Reading an antibody interface with ribosomal protein eL30

We start with an antibody Fv, a heavy and a light variable domain, sitting across the helices and loops of eL30, a protein of the archaeal large ribosomal subunit. Every structure and binding change here comes from a computational model judging predicted interfaces; nothing is measured.

Our target: MAVDISKEIRRAVDSGKTVFGLKQSSKSVLTGSGKLLIVAGNTPAKIREKAIGEAGVSSIPVYEFNGSGLELGSVCGKPFTVSLMVVEDEGKSKVVEAVTKKAVKAK

Our starting design: VH: QVQLVQSGAEVKKPGASVKVSCKASGYTFTSNDFHWVRQAPGQGLEWMGYILTNTGKTKYNEKFKGKATMTSDTSASTAYMELSSLRSDDTAVYYCARSAERGGDALAYWGQGTTVTVSS VL: DIVMTQSPSTLSASVGDRVTITCKASQSVEEYLAWYQQKPGKAPKLLISDAQYLASGVPSRFSGSGSGTEFTLTISSLQPDDFATYFCQQHYSLPWTFGQGTKLEIK

Here is the predicted structure of the unmutated complex.
């Protein structure tokens, strides 16, 4: 059974703890509060590289969402753009598990 | 390089409708958004809404609900905007625009604009 | 709707000048602010995305800064090609909104 990552992202927003935006995401990653960094596919290269680098230093997995920040915001049920977000608590979602298993399978 | 080419200028009478097209071309083209932006003569820019060509999903600025209808043809990489029940204050240049792959949601690519003139 | 207010509405300057245009949002747009240049009879051209990130092909004399509600566009040494109208635009919350424009004139 395939896991719908977009559905799991929304479930994390609805049932867990997530932060949005460049500043809050960087803070969450660097302070060790975050469990998963999610990056919109059209995020400007310098922003993306910095965010992924910070996640690497903090050993936080990264999911590159196949869609724009406008689309990711919609997935999250938000009326605003989401270029970066961090899942701090996945709640009832399987989003962290699904990304972690996908990354292992790709290796 | 991504290019957006719009259909030609239109002159219409009040009460008519008009359909503007916007064709995207480019070798590596993965963004799905088409936005429409209007500019009345001597005025600033107004965002009208977007359509996502991969799903057909639309979002309209509430100001233009009922006035504008956005559609797309994914096989032709073409978006359309129809304006109905035209009035003289619908006279404007209408632009289509799209985001870049790695440029965020800002509108990196713009069509040349389509002038719609509504006069009695 | 988030109202974007630019100042000044018109700016007169000479080639070589450093110019600054400001944009204020009626509520926070975080870093999701773009700057466009428009010349008469032409489509807008993207200069800056996400407050500070230069678009492809834009000269380095252009820079952007700010977050939240206050943003600036700076041209470090004005060139003849830079006389145009400049618009800010928030790409944070729907509906997306533009500032009223700043016309940059010679002298």
């Amino acid at each position: 059974m395939a896991v719908d990552i977009s559905k799991e992202i929304r479930r994390a927003v609805d049932s867990g703890k997530t932060v949005f935006g460049l500043k809050q995401s960087s803070k969450s990653v660097l302070t060790g509060s975050g469990k998963l960094l999610i990056v919109a596919g059209n995020t400007p290269a310098k922003i993306r590289e910095k965010a992924i680098g910070e996640a690497g230093v903090s050993s936080i997995p990264v999911y590159e969402f196949n869609g724009s920040g406008l689309e990711l915001g919609s997935v999250c049920g938000k009326p605003f753009t989401v270029s970066l977000m961090v899942v701090e608590d996945e709640g009832k979602s399987k989003v962290v598990e699904a990304v972690t298993k996908k990354a292992v399978k790709a290796k | 390089q991504v290019q957006l080419v719009q259909s030609g200028a239109e002159v219409k009478k009040p009460g008519a409708s008009v359909k503007v097209s916007c064709k995207a071309s480019g070798y590596t083209f993965t963004s799905n958004d088409f936005h429409w932006v209007r500019q009345a003569p001597g005025q600033g820019l107004e965002w009208m809404g977007y359509i996502l060509t991969n799903t057909g999903k639309t979002k309209y600025n509430e100001k233009f609900k009922g006035k504008a209808t956005m559609t797309s043809d994914t096989s032709a990489s073409t978006a359309y905007m129809e304006l109905s029940s035209l009035r003289s204050d619908d006279t404007a240049v209408y632009y289509c625009a799209r985001s870049a792959e790695r440029g965020g949601d800002a509108l990196a690519y713009w069509g040349q604009g389509t002038t719609v003139t509504v006069s009695s | 709707d988030i109202v974007m207010t630019q100042s000044p509405s018109t700016l007169s300057a000479s080639v070589g000048d450093r110019v600054t245009i400001t944009c204020k949002a009626s509520q926070s747009v975080e870093e999701y602010l773009a700057w466009y240049q428009q010349k008469p009879g032409k489509a807008p051209k993207l200069l800056i995305s996400d407050a500070q990130y230069l678009a492809s092909g834009v000269p380095s004399r252009f820079s952007g800064s700010g977050s939240g509600t206050e943003f600036t566009l700076t041209i470090s040494s004005l060139q003849p090609d830079d006389f145009a109208t400049y618009f800010c635009q928030q790409h944070y919350s729907l509906p997306w909104t533009f500032g009223q424009g700043t016309k940059l004139e010679i002298k």

Numbering runs sequentially along each chain. In the heavy chain's CDR-H3 loop, Gly103, Gly104 and Asp105 hydrogen-bond to target Asn42. Heavy Tyr50 and Asp105 join light Leu94 and Trp96 around target Leu70. The light chain's CDR-L3 runs along target Pro79, Phe80 and Thr81, while CDR-L1 reaches target Leu22, and CDR-L2 covers target Pro44, Lys46 and Ile47.

Each step makes a substitution in the parent sequence, meaning the best design so far, and is compared with it.

1. We begin with heavy R102K, in CDR-H3, where the arginine sits near another positive charge, target Arg48. Per the prediction, R102K appears to boost binding, and it enters the parent sequence. The lysine is still near Arg48, but it hydrogen-bonds to the backbone of target Gly41. Its reach and flexibility probably suit that backbone carbonyl.

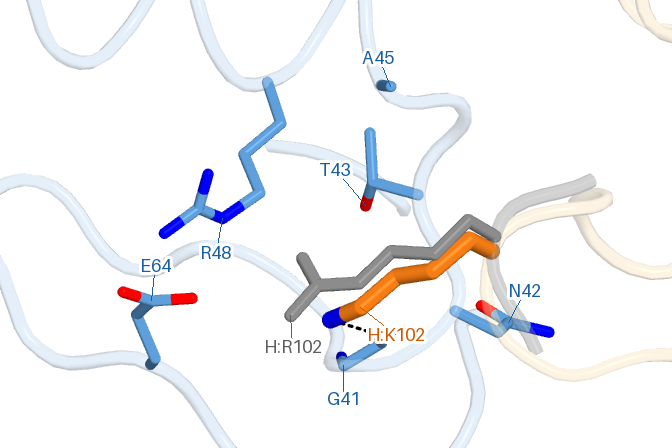
Heavy R102K, with the old side chain gray, the new one orange, and target residues including Gly41, Asn42 and Arg48 blue. These views use one predicted model apiece and draw its polar contacts as dashes; the text goes by what most predictions agree on, which may be fewer bonds.

2. Next is heavy H35F, in CDR-H1, where the histidine just grazes target Leu70. Here is the call for H35F: predicted binding is sharply down, so histidine stays. The model cannot place the variant reliably. So faint a contact hardly explains this; perhaps the smaller, polar ring supports the antibody's own structure.

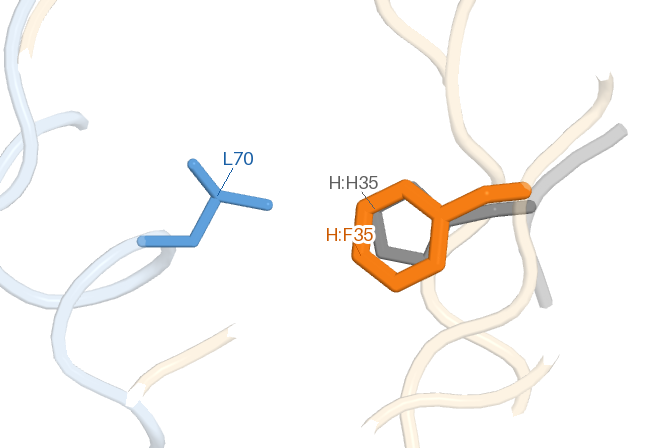
Heavy H35F beside target Leu70.

3. Now take light Y92N, in CDR-L3. The tyrosine rests against target Phe80, while its backbone hydrogen-bonds to target Thr81. Binding-wise, the Y92N variant is predicted to be badly impaired, and we leave it behind. No dependable arrangement emerges. Asparagine offers the same backbone groups, so the likely loss is the ring against Phe80.

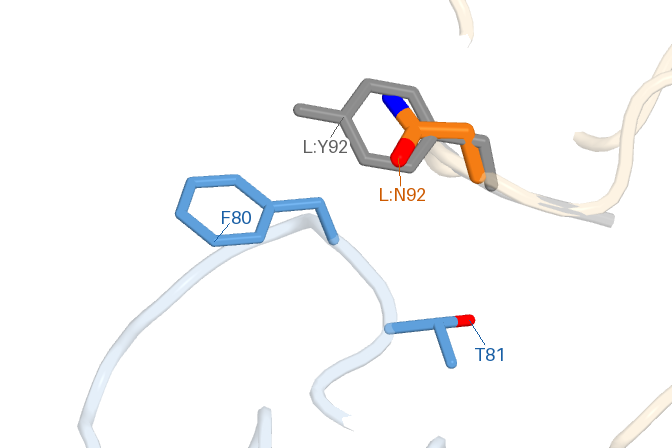
Light Y92N with target Phe80 and Thr81.

4. Heavy D105Y changes a CDR-H3 aspartate that hydrogen-bonds to target Asn42 and the backbone of target Leu70, nestling against Gly69 and Leu70 there. Here D105Y greatly lowers predicted binding, and aspartate remains. The complex becomes uncertain. A small carboxylate suits the exposed backbone amides at the start of a helix, and a bulky, neutral tyrosine probably cannot fill that role.

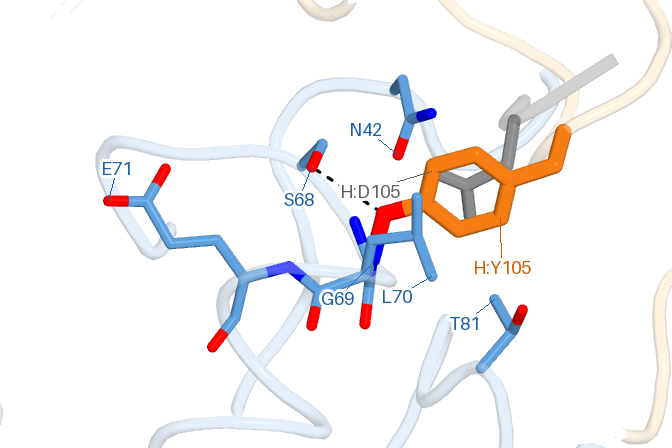
Heavy D105Y among target residues including Asn42, Gly69 and Leu70.

5. In CDR-H2, heavy K57Y replaces a lysine that hydrogen-bonds to target Ser74. Per the model, K57Y appears to compromise binding severely, so it is dropped. We get no trustworthy placement. Losing the hydrogen bond may contribute, but the trouble could equally be a rigid ring where a flexible, charged chain fits.

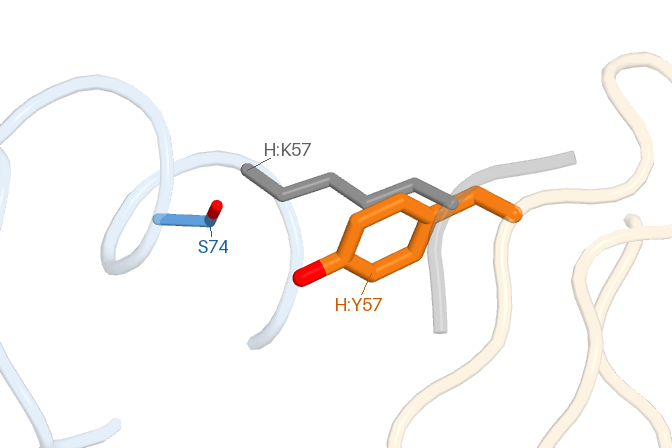
Heavy K57Y next to target Ser74.

6. With Y92H we return to light Tyr92, its ring on target Phe80 and its backbone bonded to target Thr81. The call for Y92H is that predicted binding is about flat, and the parent sequence stands. Histidine preserves both the packing and the backbone bonds. Set beside asparagine, it suggests that a flat aromatic face is what counts.

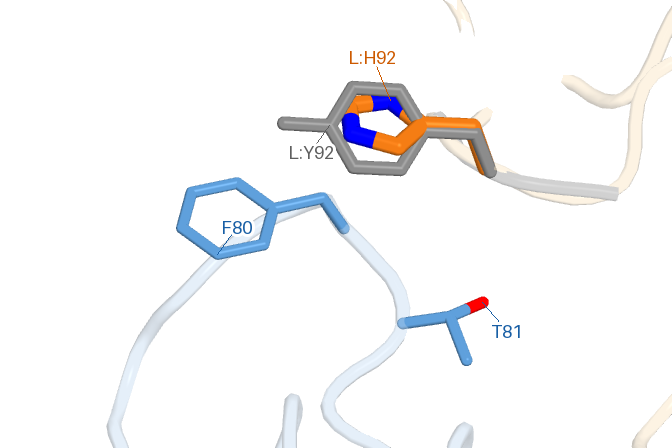
Light Y92H alongside target Phe80 and Thr81.

7. Over in CDR-L2, light Y53E replaces a tyrosine lying across target Lys46 and Ile47. For binding, the Y53E variant is computed to be heavily impaired, and we keep tyrosine. The model settles on no clear complex. You might expect glutamate to pair with Lys46, but this patch seems to prefer a ring covering the isoleucine and the lysine's hydrocarbon stem.

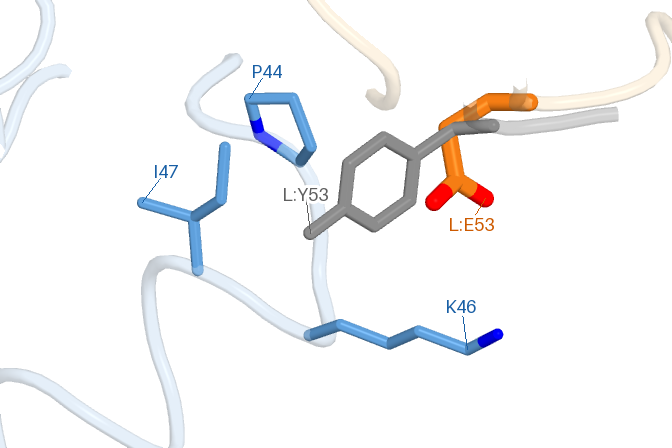
Light Y53E with target Pro44, Lys46 and Ile47.

8. Light Y92F removes just the hydroxyl from the tyrosine that meets target Phe80 and Thr81. Here Y92F keeps predicted binding roughly steady, so the parent sequence retains tyrosine. Phenylalanine makes the same ring contact and backbone bonds. Taking the substitutions at this position together, we can infer that the ring matters and the hydroxyl is dispensable.

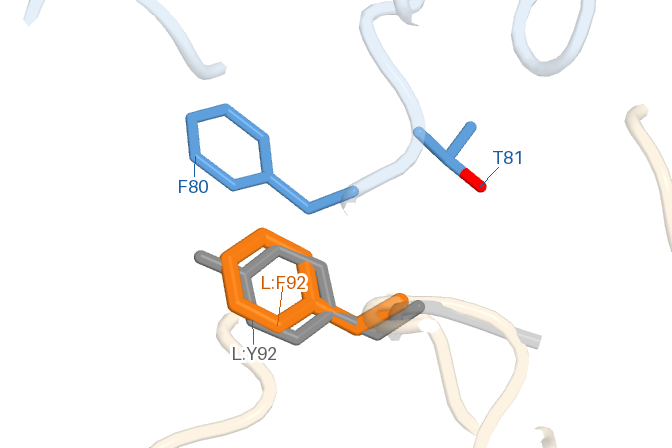
Light Y92F beside target Phe80 and Thr81.

9. Heavy K102S changes the lysine that bonds to the backbone of target Gly41 and lies near target Arg48. Per the calculation, K102S appears to weaken binding greatly, and lysine stays. The variant has no reliable docking position. Serine removes the like charge, but it is probably too short to reach across as lysine or arginine can.

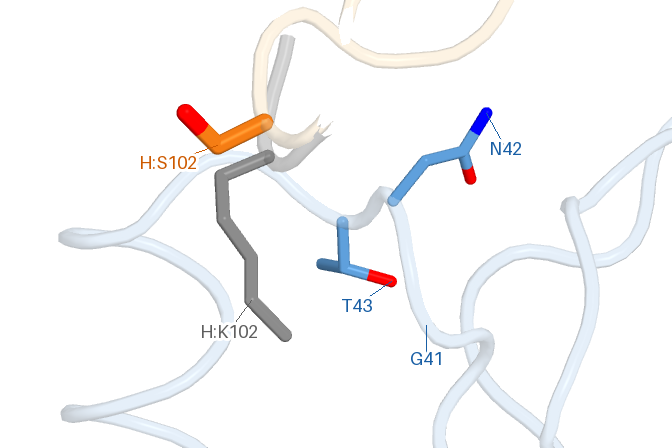
Heavy K102S with target Gly41, Asn42 and Thr43.

10. Nearby, heavy G104R replaces a glycine whose backbone hydrogen-bonds to target Asn42. Here is the call for G104R: expected binding is far down, and glycine is retained. We have no credible new contacts to inspect. Glycine permits tight turns and close backbone approaches, so arginine plausibly crowds the target or distorts the loop.

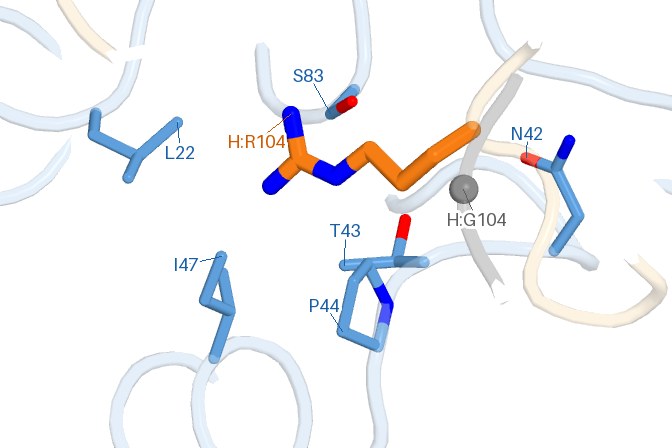
Heavy G104R laid onto the earlier design's pose, with target residues including Asn42, Thr43, Pro44 and Ile47.

11. Light W96L, in CDR-L3, exchanges a tryptophan that leans on target Leu70. Binding-wise, the W96L variant is predicted to be impaired, and we set it aside. Its position on the target is uncertain. Leucine is still hydrophobic, but it likely fills less of the space around Leu70 than the broad indole does.

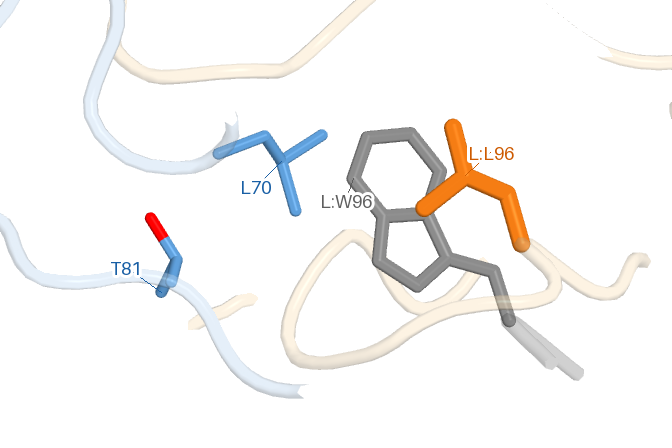
Light W96L near target Leu70 and Thr81.

12. In the same loop, light H91A replaces a histidine that bonds through its backbone to target Thr81. Here H91A lowers modelled binding steeply, so histidine stays. No convincing complex forms. Alanine could make the same backbone bond, so that contact does not explain the result; the side chain may help hold the loop in shape.

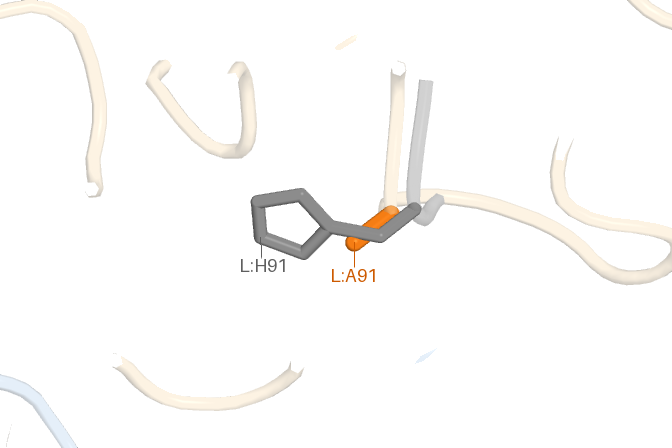
Light H91A, with no target residue close enough to be drawn.

13. Light L94K changes a leucine that touches target Leu70 and pairs backbone to backbone with target Pro79. Per the prediction, L94K appears to be about neutral for binding, and it is not adopted. Lysine gives up the Leu70 packing but keeps the Pro79 bond, suggesting that the backbone does the more important work here.

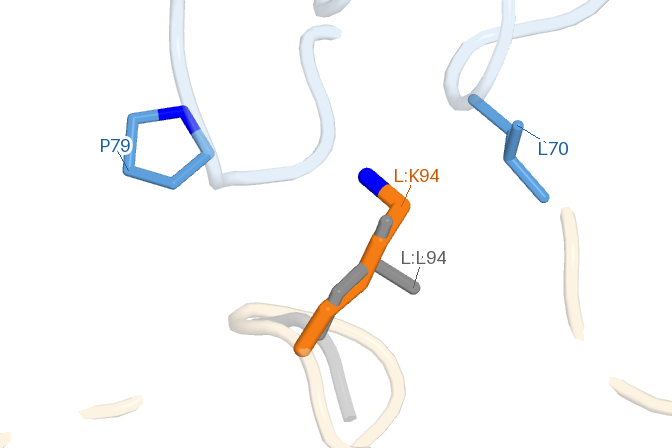
Light L94K with target Leu70 and Pro79.

14. Next door, light S93L replaces a serine that only brushes target Pro79 and Phe80. The call for S93L is that predicted binding is strongly up, and it joins the parent sequence. Leucine now sits against Pro79. The likely gain comes from covering the proline's nonpolar ring, which a small, polar serine does poorly.

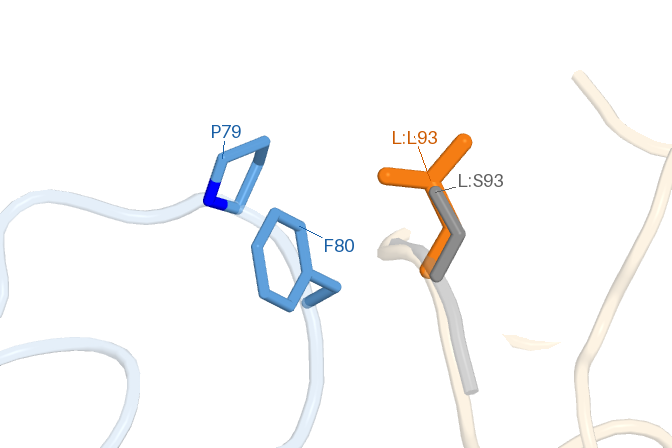
Light S93L beside target Pro79 and Phe80.

15. In CDR-L1, light Y32K replaces a tyrosine that lies against target Thr81 and Ser83 and bonds to the latter's backbone. For binding, the Y32K variant is predicted to be improved, and we carry it forward. Lysine hydrogen-bonds to Ser83. Meanwhile heavy Asp105 and light Trp96 gain packing against Thr81, and light Tyr92 loses part of its backbone bonding to it. The slimmer side chain may let its neighbours settle around that threonine.

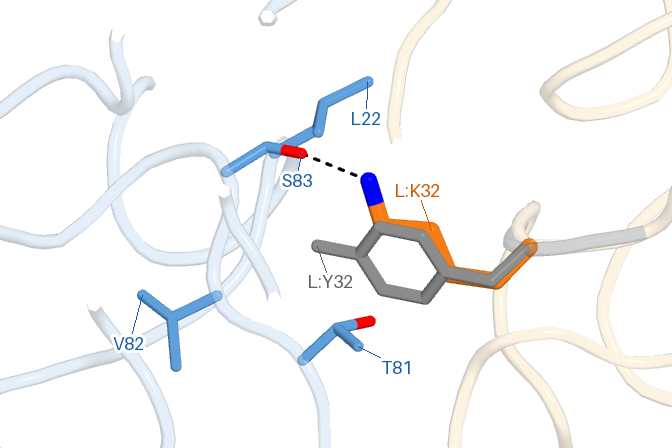
Light Y32K with target Leu22, Thr81, Val82 and Ser83.

16. Heavy F34M changes a CDR-H1 phenylalanine with no consistent target contact. Here F34M lowers predicted binding, and phenylalanine remains. Methionine makes no lasting contact either, but heavy Asn32 loses its hydrogen bond to target Glu71, heavy Lys57 loses its bond to target Ser74, and heavy Asp33 comes near the like-charged Glu71. A change in internal packing probably shifts the loop into a less favorable position.

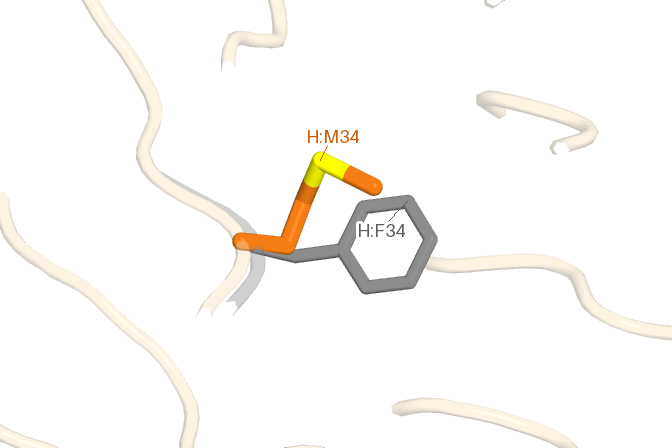
Heavy F34M, with no target residue near enough to show.

17. Light H91G removes the side chain of the histidine whose backbone bonds to target Thr81. Per the model, H91G appears to compromise binding severely, and the parent sequence is unchanged. As with alanine, the placement is unresolved. Both results point to a structural job for the histidine that its target contact does not reveal.

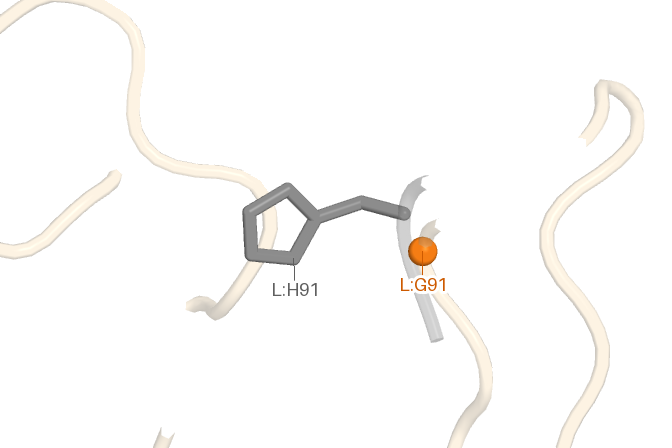
Light H91G, with no target residue within drawing distance.

18. Heavy N32Y replaces the CDR-H1 asparagine that hydrogen-bonds to target Glu71. Here is the call for N32Y: predicted binding is essentially flat, so asparagine stays. Tyrosine finds no stable partner on the target. Heavy Lys57 also loses its bond to target Ser74, while heavy Lys102 is no longer close to target Arg48. Either reduced repulsion offsets the losses, or those hydrogen bonds contribute little.

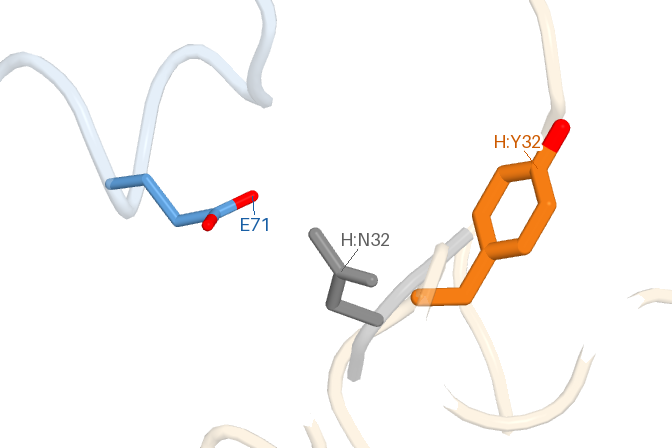
Heavy N32Y next to target Glu71.

The best design overall therefore carries heavy R102K, light S93L and light Y32K. Its predicted binding is far better than the starting design's, and its interface is modelled with confidence.

Our final design: VH: QVQLVQSGAEVKKPGASVKVSCKASGYTFTSNDFHWVRQAPGQGLEWMGYILTNTGKTKYNEKFKGKATMTSDTSASTAYMELSSLRSDDTAVYYCARSAEKGGDALAYWGQGTTVTVSS VL: DIVMTQSPSTLSASVGDRVTITCKASQSVEEKLAWYQQKPGKAPKLLISDAQYLASGVPSRFSGSGSGTEFTLTISSLQPDDFATYFCQQHYLLPWTFGQGTKLEIK

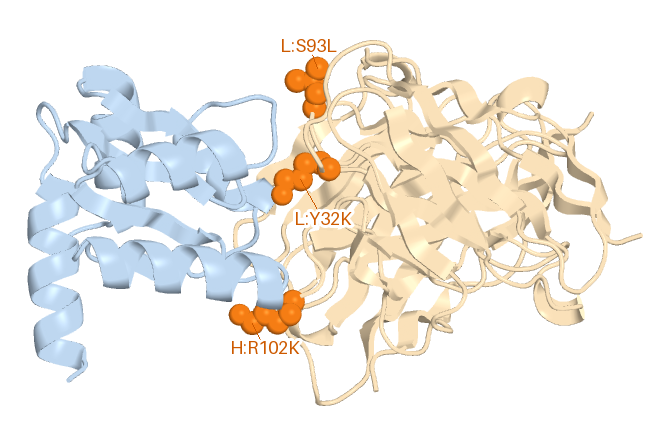
The whole final complex, with the target pale blue, the antibody pale orange, and the side chains changed by heavy R102K, light S93L and light Y32K as orange spheres.

So what does this target want from a binder? Along its loop from Pro79 to Thr81, the predictions favor backbone pairing backed by nonpolar contact: a leucine at light 93 against Pro79, and an aromatic ring at light 92 against Phe80, whether tyrosine, phenylalanine or histidine. Light 94 tolerates lysine with its backbone bond intact. Beside target Ser83, they prefer a flexible, hydrogen-bonding lysine to tyrosine at light 32.

Around target Gly41 and Asn42, they favor a close-fitting CDR-H3, with lysine's reach at heavy 102, glycine at heavy 104, and a small acid at heavy 105 that also meets the helix backbone at target Gly69 and Leu70. Broad rings suit the hydrophobic patches, with light Trp96 on target Leu70 and light Tyr53 over target Lys46 and Ile47.

The predictions argue against trading those rings for smaller, nonaromatic side chains, shortening heavy Lys102 to serine, adding bulk at heavy 104 or 105, or putting tyrosine at heavy 57. They also favor keeping light His91, heavy His35 and heavy Phe34, whose side chains show little or no contact with the target but may shape the loops that meet it.